A phenylalanine on a β-strand is our landmark today. It belongs to our target, a carboxypeptidase regulatory-like domain-containing protein, and facing it is a helical minibinder of 94 residues.

Here is the target: MMMLGCSLALGASAVHGVNLAAQRGPVQRVVQGKVTDKGDAAVNGAVVYLKDDHTMAVKSFITQADGTYRFGQLAQNTDYELWAESNGKKSSTKTISSFDSKNSFQINLKVDTSK

And here is the starting binder: SYLERFLEYIERFLEERGLSEEAAEEILENPEKREEFWEEMNEAENEFMEENAEEEVSPEELQRLAEALVRAFEKAETPEDLINLREFLVEELQ

In silico complex, binder last:
């Protein structure tokens, strides 16, 4: 077992108090928000889609009664398209630009459920 | 089988979660656990979609699957219902 070598693993806990853990890790983006209808009521069972314009991969998030969604661990060096669908209706598409300086996005989506 | 593989994936997600009657009861009664479980389910669905991205699935089929999953989850009122979510999902998709 090479683990018994002169490893300094025990010392790692001792340096915890220097507050190095307060530093953020690699920059990762978060997009979150709520899906509502035109009356601002939360939409249960909406599907929020997030498309990576570089890879063309699509992620989804299915809302519950509070209408919220969240996508974490997103890359900052690509563009994303974001929209919601419910009962055959689609929201407008929002863009998260790689040139935007923010890494945390609060974006609400409205699904037009007009008759 | 895309649908069959998705159902197997959901069953596996439930097994790996170790969804006991005790865990299912917590999810049903604790809003924070319910939200956490739902986020984990969405992560699992995305992992499945990434692993199966080579298959062509229509947007309509994806929406039907998503709606069925929500309906199955909403119908789960007991720990047993949540443990048997795969069976509820099959019913919603027929």
């Amino acid at each position: 077992m090479m683990m018994l070598g002169c490893s300094l693993a025990l010392g790692a806990s001792a340096v915890h108090g220097v507050n190095l853990a307060a530093q953020r890790g690699p920059v990762q983006r978060v997009v979150q928000g709520k899906v509502t209808d035109k009356g601002d009521a939360a939409v249960n069972g909406a599907v929020v889609y997030l498309k990576d314009d570089h890879t063309m991969a699509v992620k989804s998030f299915i809302t519950q009664a509070d209408g919220t969604y969240r996508f974490g661990q997103l890359a900052q060096n690509t563009d994303y398209e974001l929209w919601a669908e419910s009962n055959g209706k689609k929201s407008s598409t929002k863009t998260i630009s790689s040139f935007d300086s923010k890494n945390s996005f609060q974006i609400n989506l409205k699904v037009d459920t007009s008759k | 089988s895309y649908l069959e593989r998705f159902l197997e994936y959901i069953e596996r997600f439930l097994e790996e979660r170790g969804l006991s009657e005790e865990a299912a009861e917590e999810i049903l009664e604790n809003p924070e656990k319910r939200e956490e479980f739902w986020e984990e389910m969405n992560e699992a669905e995305n992992e499945f979609m990434e692993e199966n991205a080579e298959e062509e699935v229509s947007p309509e089929e994806l929406q039907r699957l998503a709606e069925a999953l929500v309906r199955a989850f909403e119908k789960a009122e007991t720990p047993e219902d949540l443990i048997n979510l795969r069976e509820f999902l099959v019913e919603e998709l027929q």

Every structure and outcome you will meet is computed, not measured, with each change judged by a prediction of the interface.

Binder helix 3 lies along the target strand carrying that phenylalanine, Phe61, with helix 4 alongside. Each round changes the best binder so far, which we call the reference.

## Round 1: Gln63Trp

We begin on helix 4 with Gln63Trp, where the glutamine only grazes target Glu85. Here is the call: predicted binding is down. The variant cannot be placed reliably, so we can only suspect that the indole is too bulky here.

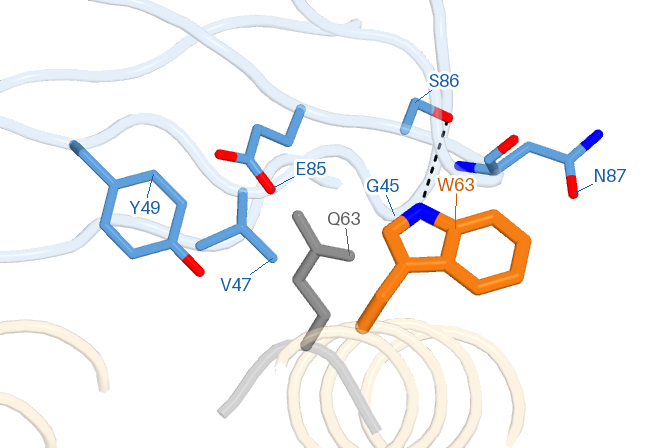
Gln63Trp near target Glu85, Ser86 and Asn87, with the old side chain gray, the new one orange and target residues blue. Only one of the repeated predictions is pictured each time, with dashes for its possible hydrogen bonds; the text follows the consensus of the predictions, so the two can differ.

## Round 2: Glu60Ala and Leu62Met

Both changes are on helix 4, where Glu60 has no lasting contact and Leu62 brushes target Tyr49. This variant brings a large gain in predicted affinity and becomes the reference. Met62 now rests against target Val47 and Ile62. Its longer, flexible chain probably reaches a hydrophobic patch that leucine covers poorly, though Ala60 may share the credit.

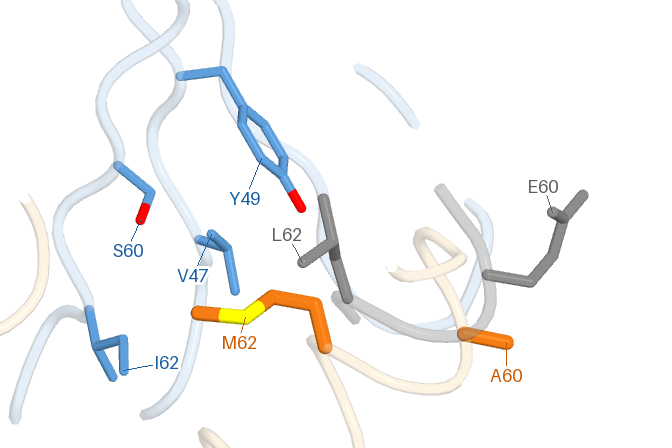
Leu62Met and Glu60Ala, with target Val47, Tyr49, Ser60 and Ile62.

## Round 3: Asn46Tyr and Gln63Asn

Asn46, on helix 3, leans on target Lys59 and hydrogen-bonds to the backbone of target Ser60. Binder Gln63 now meets target Ser86 and bonds to the backbone of target Gly88. Carrying both changes, the binder forms a far weaker predicted interaction than the reference. No dependable pose emerges. Either backbone bond could be disturbed, and we cannot divide the blame.

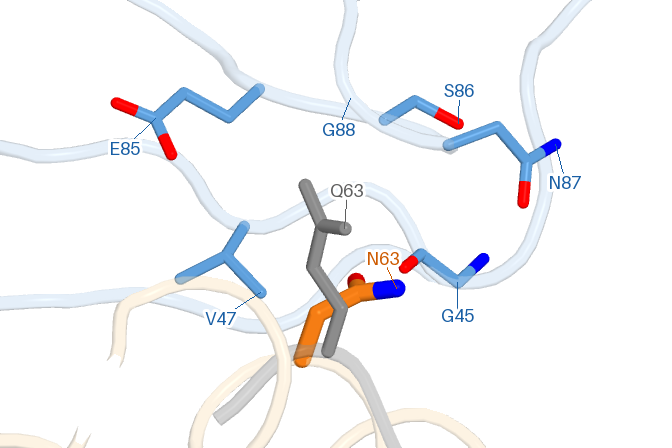
Gln63Asn, laid onto the reference pose, near target Ser86, Asn87 and Gly88.

## Round 4: Glu4Arg and Met62Leu

Glu4, on helix 1, has no regular partner on the target, while Met62 covers target Val47 and Ile62. With arginine and leucine in place, the target is expected to be engaged far worse than by the reference. Leucine contacts target Val47 and Tyr49 but misses Ile62, a plausible cost, although the arginine may contribute.

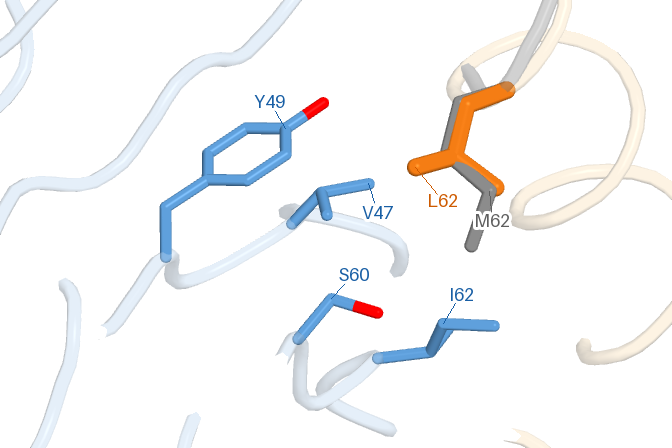
Met62Leu beside target Val47, Tyr49, Ser60 and Ile62.

## Round 5: Met62Leu and Glu67Lys

Now the same methionine change is paired with Glu67Lys on helix 4, where the glutamate skims target Gly45 and Asn87. The call for this pair: predicted binding is down. Leu62 sits on target Tyr49, and binder Gln63 gains packing and a hydrogen bond with target Glu85. Apparently that does not make up for leaving the hydrophobic patch, though the lysine's own effect is unknown.

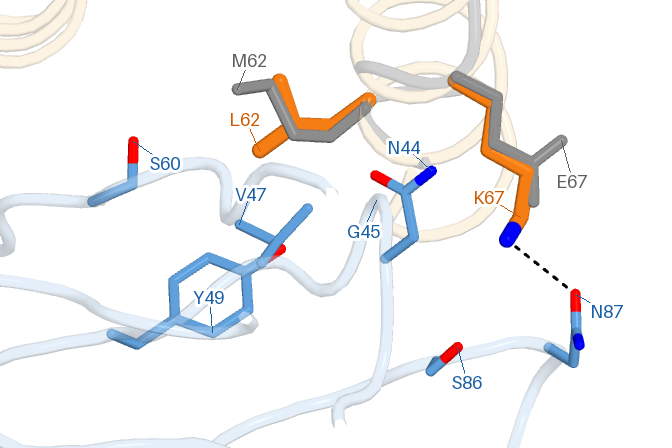
Met62Leu and Glu67Lys, with target Gly45, Val47, Tyr49 and Asn87.

## Round 6: Glu39Gln and Glu45Ile

Over on helix 3, Glu39 lies against target Phe61, and Glu45 just reaches target Ser60. The double variant shows a large loss in predicted affinity. Both new side chains make only glancing contacts. Binder Asn42 adds packing with target Ile62, but binder Phe73 comes off target Gln64. Looser contact around the target's Phe61 and Gln64 may be the cause.

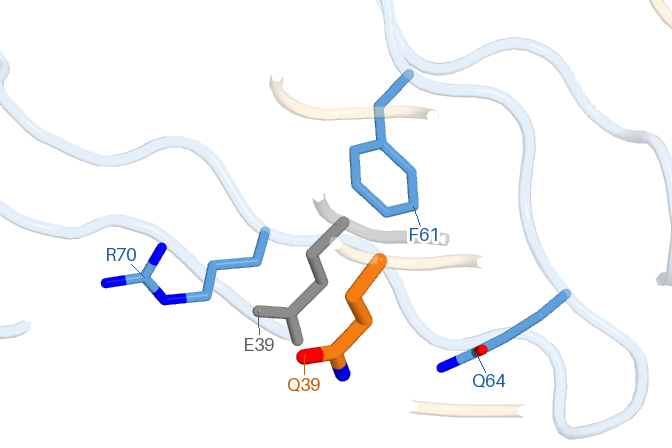
Glu39Gln with target Phe61, Gln64 and Arg70.

## Round 7: Asn46His

This time Asn46, the partner of target Lys59 and Ser60, changes alone. Carrying histidine, the binder makes a weaker modelled interaction than the reference. Yet the ring keeps the backbone bond and adds packing on target Ser60 and Phe71. Meanwhile, binder Gln63 loses its bond to target Gly88, so a larger residue here may disturb the fit elsewhere.

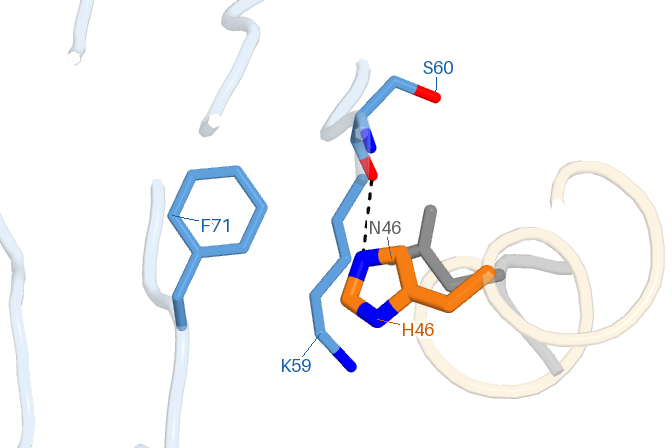
Asn46His with target Lys59, Ser60 and Phe71.

## Round 8: Asn42Lys

One helical turn away, Asn42 sits against target Phe61 and hydrogen-bonds to the backbone of target Ile62. With lysine in place, predicted engagement is far worse than for the reference. We get no trustworthy pose. A short amide can both donate and accept hydrogen bonds at a strand's edge, and a long, charged lysine is probably a poor substitute.

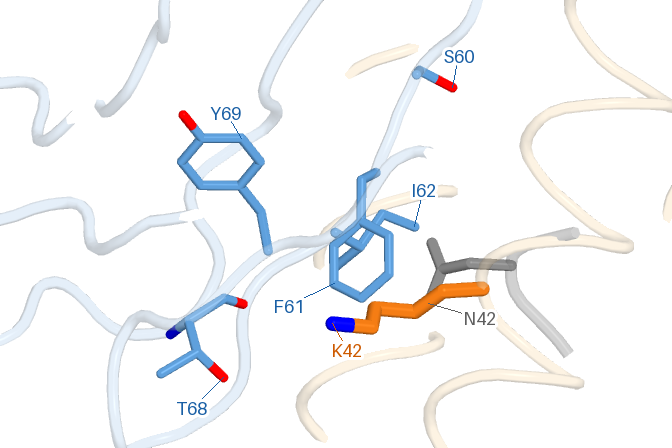
Asn42Lys, laid onto the reference pose, near target Ser60, Phe61 and Ile62.

## Round 9: Glu4Met and Leu89Phe

These positions lie on helices 1 and 5, and neither holds a contact with the target. Here is the call: predicted binding is up, and this is our new reference. The replacements make no stable contact either, and binder Gln63 loses its bond to target Gly88. The contacts do not explain the gain.

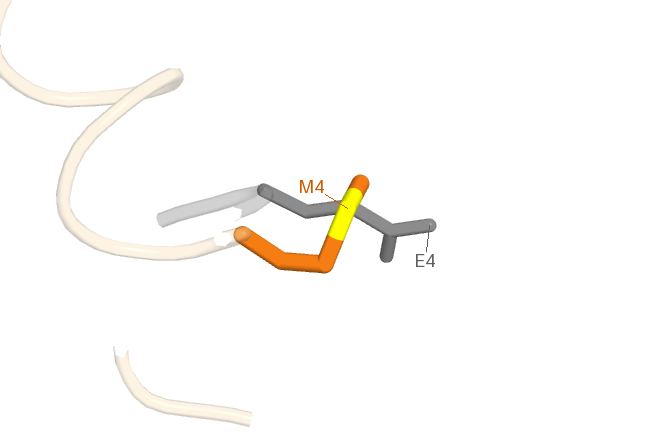
Glu4Met, with no target residue near enough to draw.

## Round 10: Phe73Ser

Phe73, on helix 4, lays its ring against target Gln64. The serine variant gives a large loss in predicted affinity. Serine finds no partner and the binder shifts. Although helix 3 picks up other contacts, its Trp38 loses hold of target Phe61 and Ile62, backbone bond included. The phenylalanine seems to help seat the whole binder.

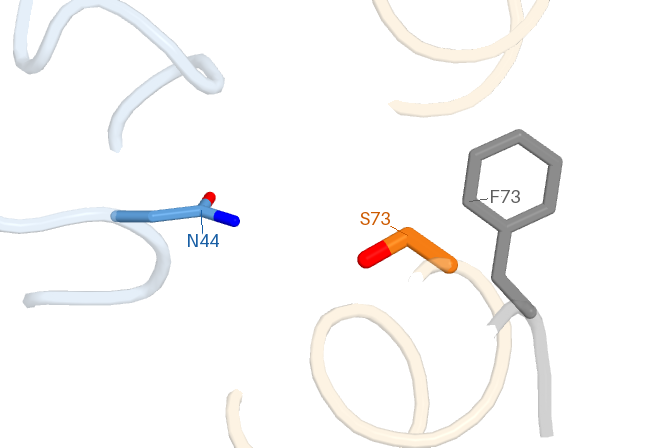
Phe73Ser near target Asn44, with the old binder laid onto the new pose.

## Round 11: Ala60Glu and Met62Leu

Here we restore two starting residues, replacing Ala60, which has no consistent contact, and Met62, which touches target Val47 and Ile62. Carrying these, the binder is predicted to interact far more weakly than the reference. Glu60 finds no partner, and Leu62 merely brushes target Tyr49. Again we suspect the hydrophobic patch, though this change at binder position 62 also comes paired.

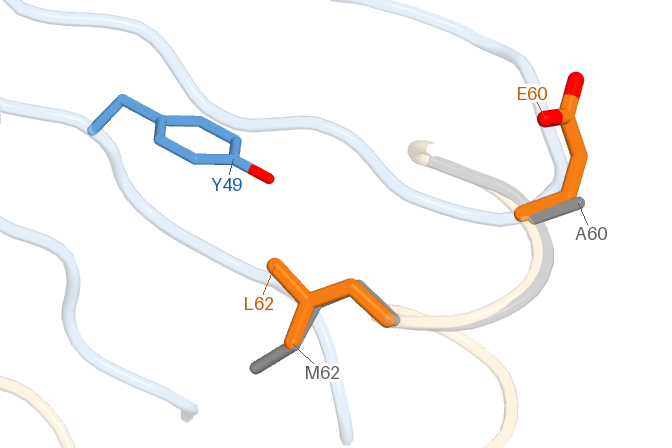
Met62Leu and Ala60Glu with target Tyr49, the old binder laid onto the new pose.

## Round 12: Glu67Asn

Glu67, you recall, skims target Gly45 and Asn87. With asparagine in place, the target is predicted to be engaged better than by the reference, so we carry it forward. Its own contacts stay light, but binder Gln63 now packs against target Asn87. Perhaps a shorter, neutral neighbour lets the glutamine settle onto that loop.

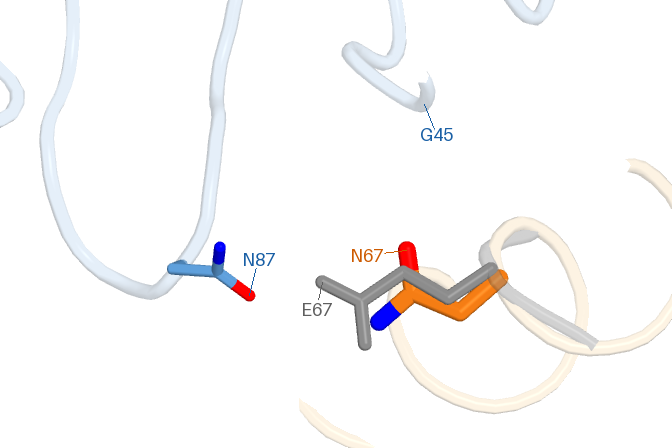
Glu67Asn with target Gly45 and Asn87.

## Round 13: Trp38Met

Trp38, on helix 3, spans target Phe61, Ile62 and Gln64 and hydrogen-bonds to that isoleucine's backbone. The call for methionine: computed binding is sharply down. No reliable pose is found, probably because methionine offers neither the indole's broad face nor its NH donor.

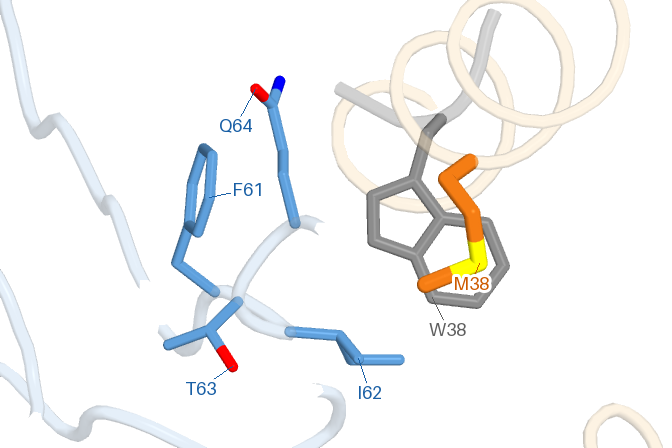
Trp38Met with target Phe61, Ile62, Thr63 and Gln64.

## Round 14: Ile10Leu and Val70Met

Ile10, on helix 1, makes no sustained contact, while Val70, on helix 4, lightly touches target Asn44, Gly45, Ile62 and Thr63. This variant yields a loss in predicted affinity. Met70 presses on target Asn44, and binder Glu50 regains a salt bridge to target Lys59. Methionine may crowd a space that suits valine, but we cannot clear the leucine.

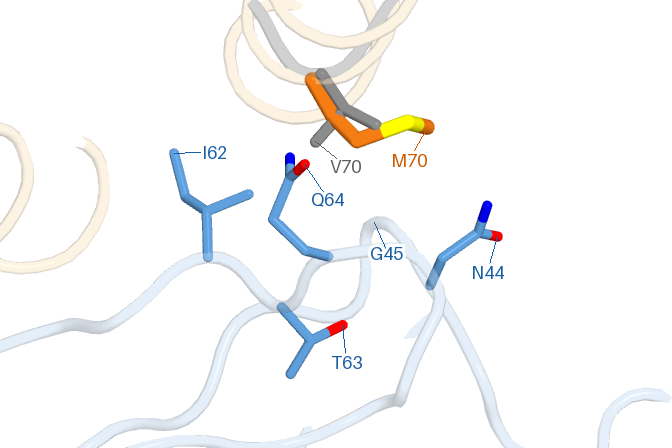
Val70Met with target Asn44, Gly45, Ile62 and Thr63.

## Round 15: Ile10Leu and Met41Leu

Now Ile10Leu comes with Met41Leu on helix 3, and neither original residue has a steady target partner. Carrying both leucines, the binder forms a weaker predicted interaction than the reference. Neither engages the target, and binder Glu35 is no longer close to the like-charged target Asp66, which ought to help. The contacts leave this result unexplained.

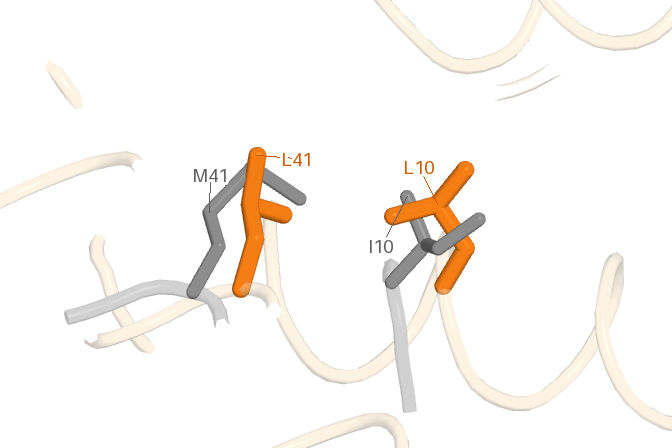
Ile10Leu and Met41Leu, with no target residue close enough to show.

## Round 16: Ala23Glu and Val70Met

We change the lightly touching Val70 again, together with Ala23 on helix 2, which has no lasting contact. With this pair in place, modelled engagement falls far below the reference. Glu23 has no partner, Met70 rests on target Gly45, and binder Met62 leaves target Ile62. Crowding again seems plausible, though the added charge may matter too.

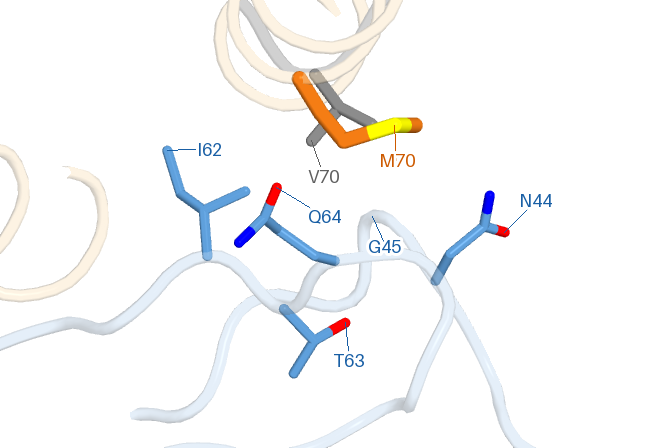
Val70Met among target Asn44, Gly45, Ile62, Thr63 and Gln64.

## Round 17: Gln63Val and Phe73Ala

By now, binder Gln63 bonds to the backbones of target Gly45 and Asn87 and lies against target Ser86 and Asn87. Binder Phe73 still covers target Gln64. Here is the call: predicted binding is far down. The binder has no convincing placement. Valine cannot make those bonds and alanine has no ring, so both may contribute.

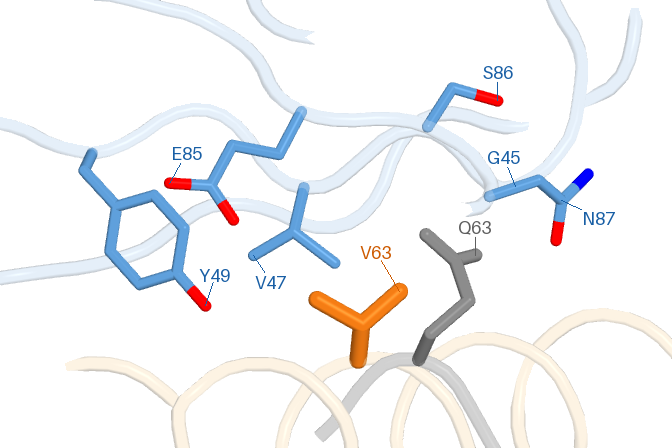
Gln63Val, laid onto the reference pose, near target Gly45, Ser86 and Asn87.

## What this target wants

Our best design comes from round 12 and carries Glu4Met, Glu60Ala, Leu62Met, Glu67Asn and Leu89Phe. It is predicted to bind far better than the start, with a confidently modelled interface.

Here is its sequence: SYLMRFLEYIERFLEERGLSEEAAEEILENPEKREEFWEEMNEAENEFMEENAEEEVSPAEMQRLANALVRAFEKAETPEDLINLREFFVEELQ

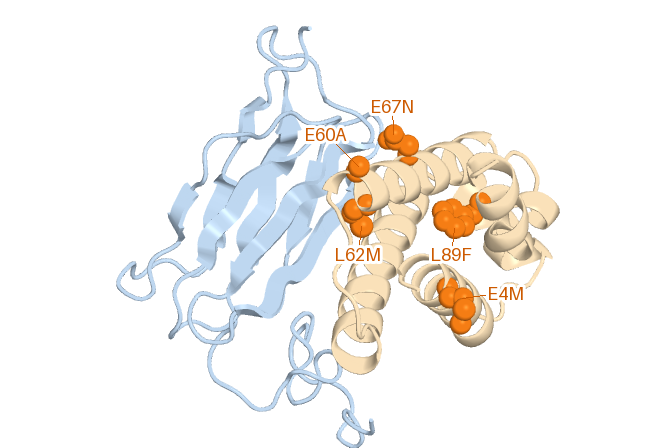
The final complex, with the target pale blue, the binder pale orange and side chains that differ from the start as orange spheres.

On binder helix 3, the predictions favor side chains that both pack against the target strand and hydrogen-bond to its backbone: Trp38 and Asn42 at target Phe61 and Ile62, and Asn46 at target Lys59 and Ser60. The binder's Glu39 and Glu45 support that contact.

On helix 4, they favor a flexible hydrophobic Met62 over target Val47 and Ile62, a polar Gln63 reaching the target's loop backbones, and an aromatic Phe73 on target Gln64. Compact Asn67 and Val70 appear to suit the space between.

They argue against shrinking the aromatic anchors, enlarging the backbone-binding asparagines, replacing binder Gln63 or returning binder position 62 to leucine. And keep an eye on residues outside the interface, because changes there move predicted binding in both directions.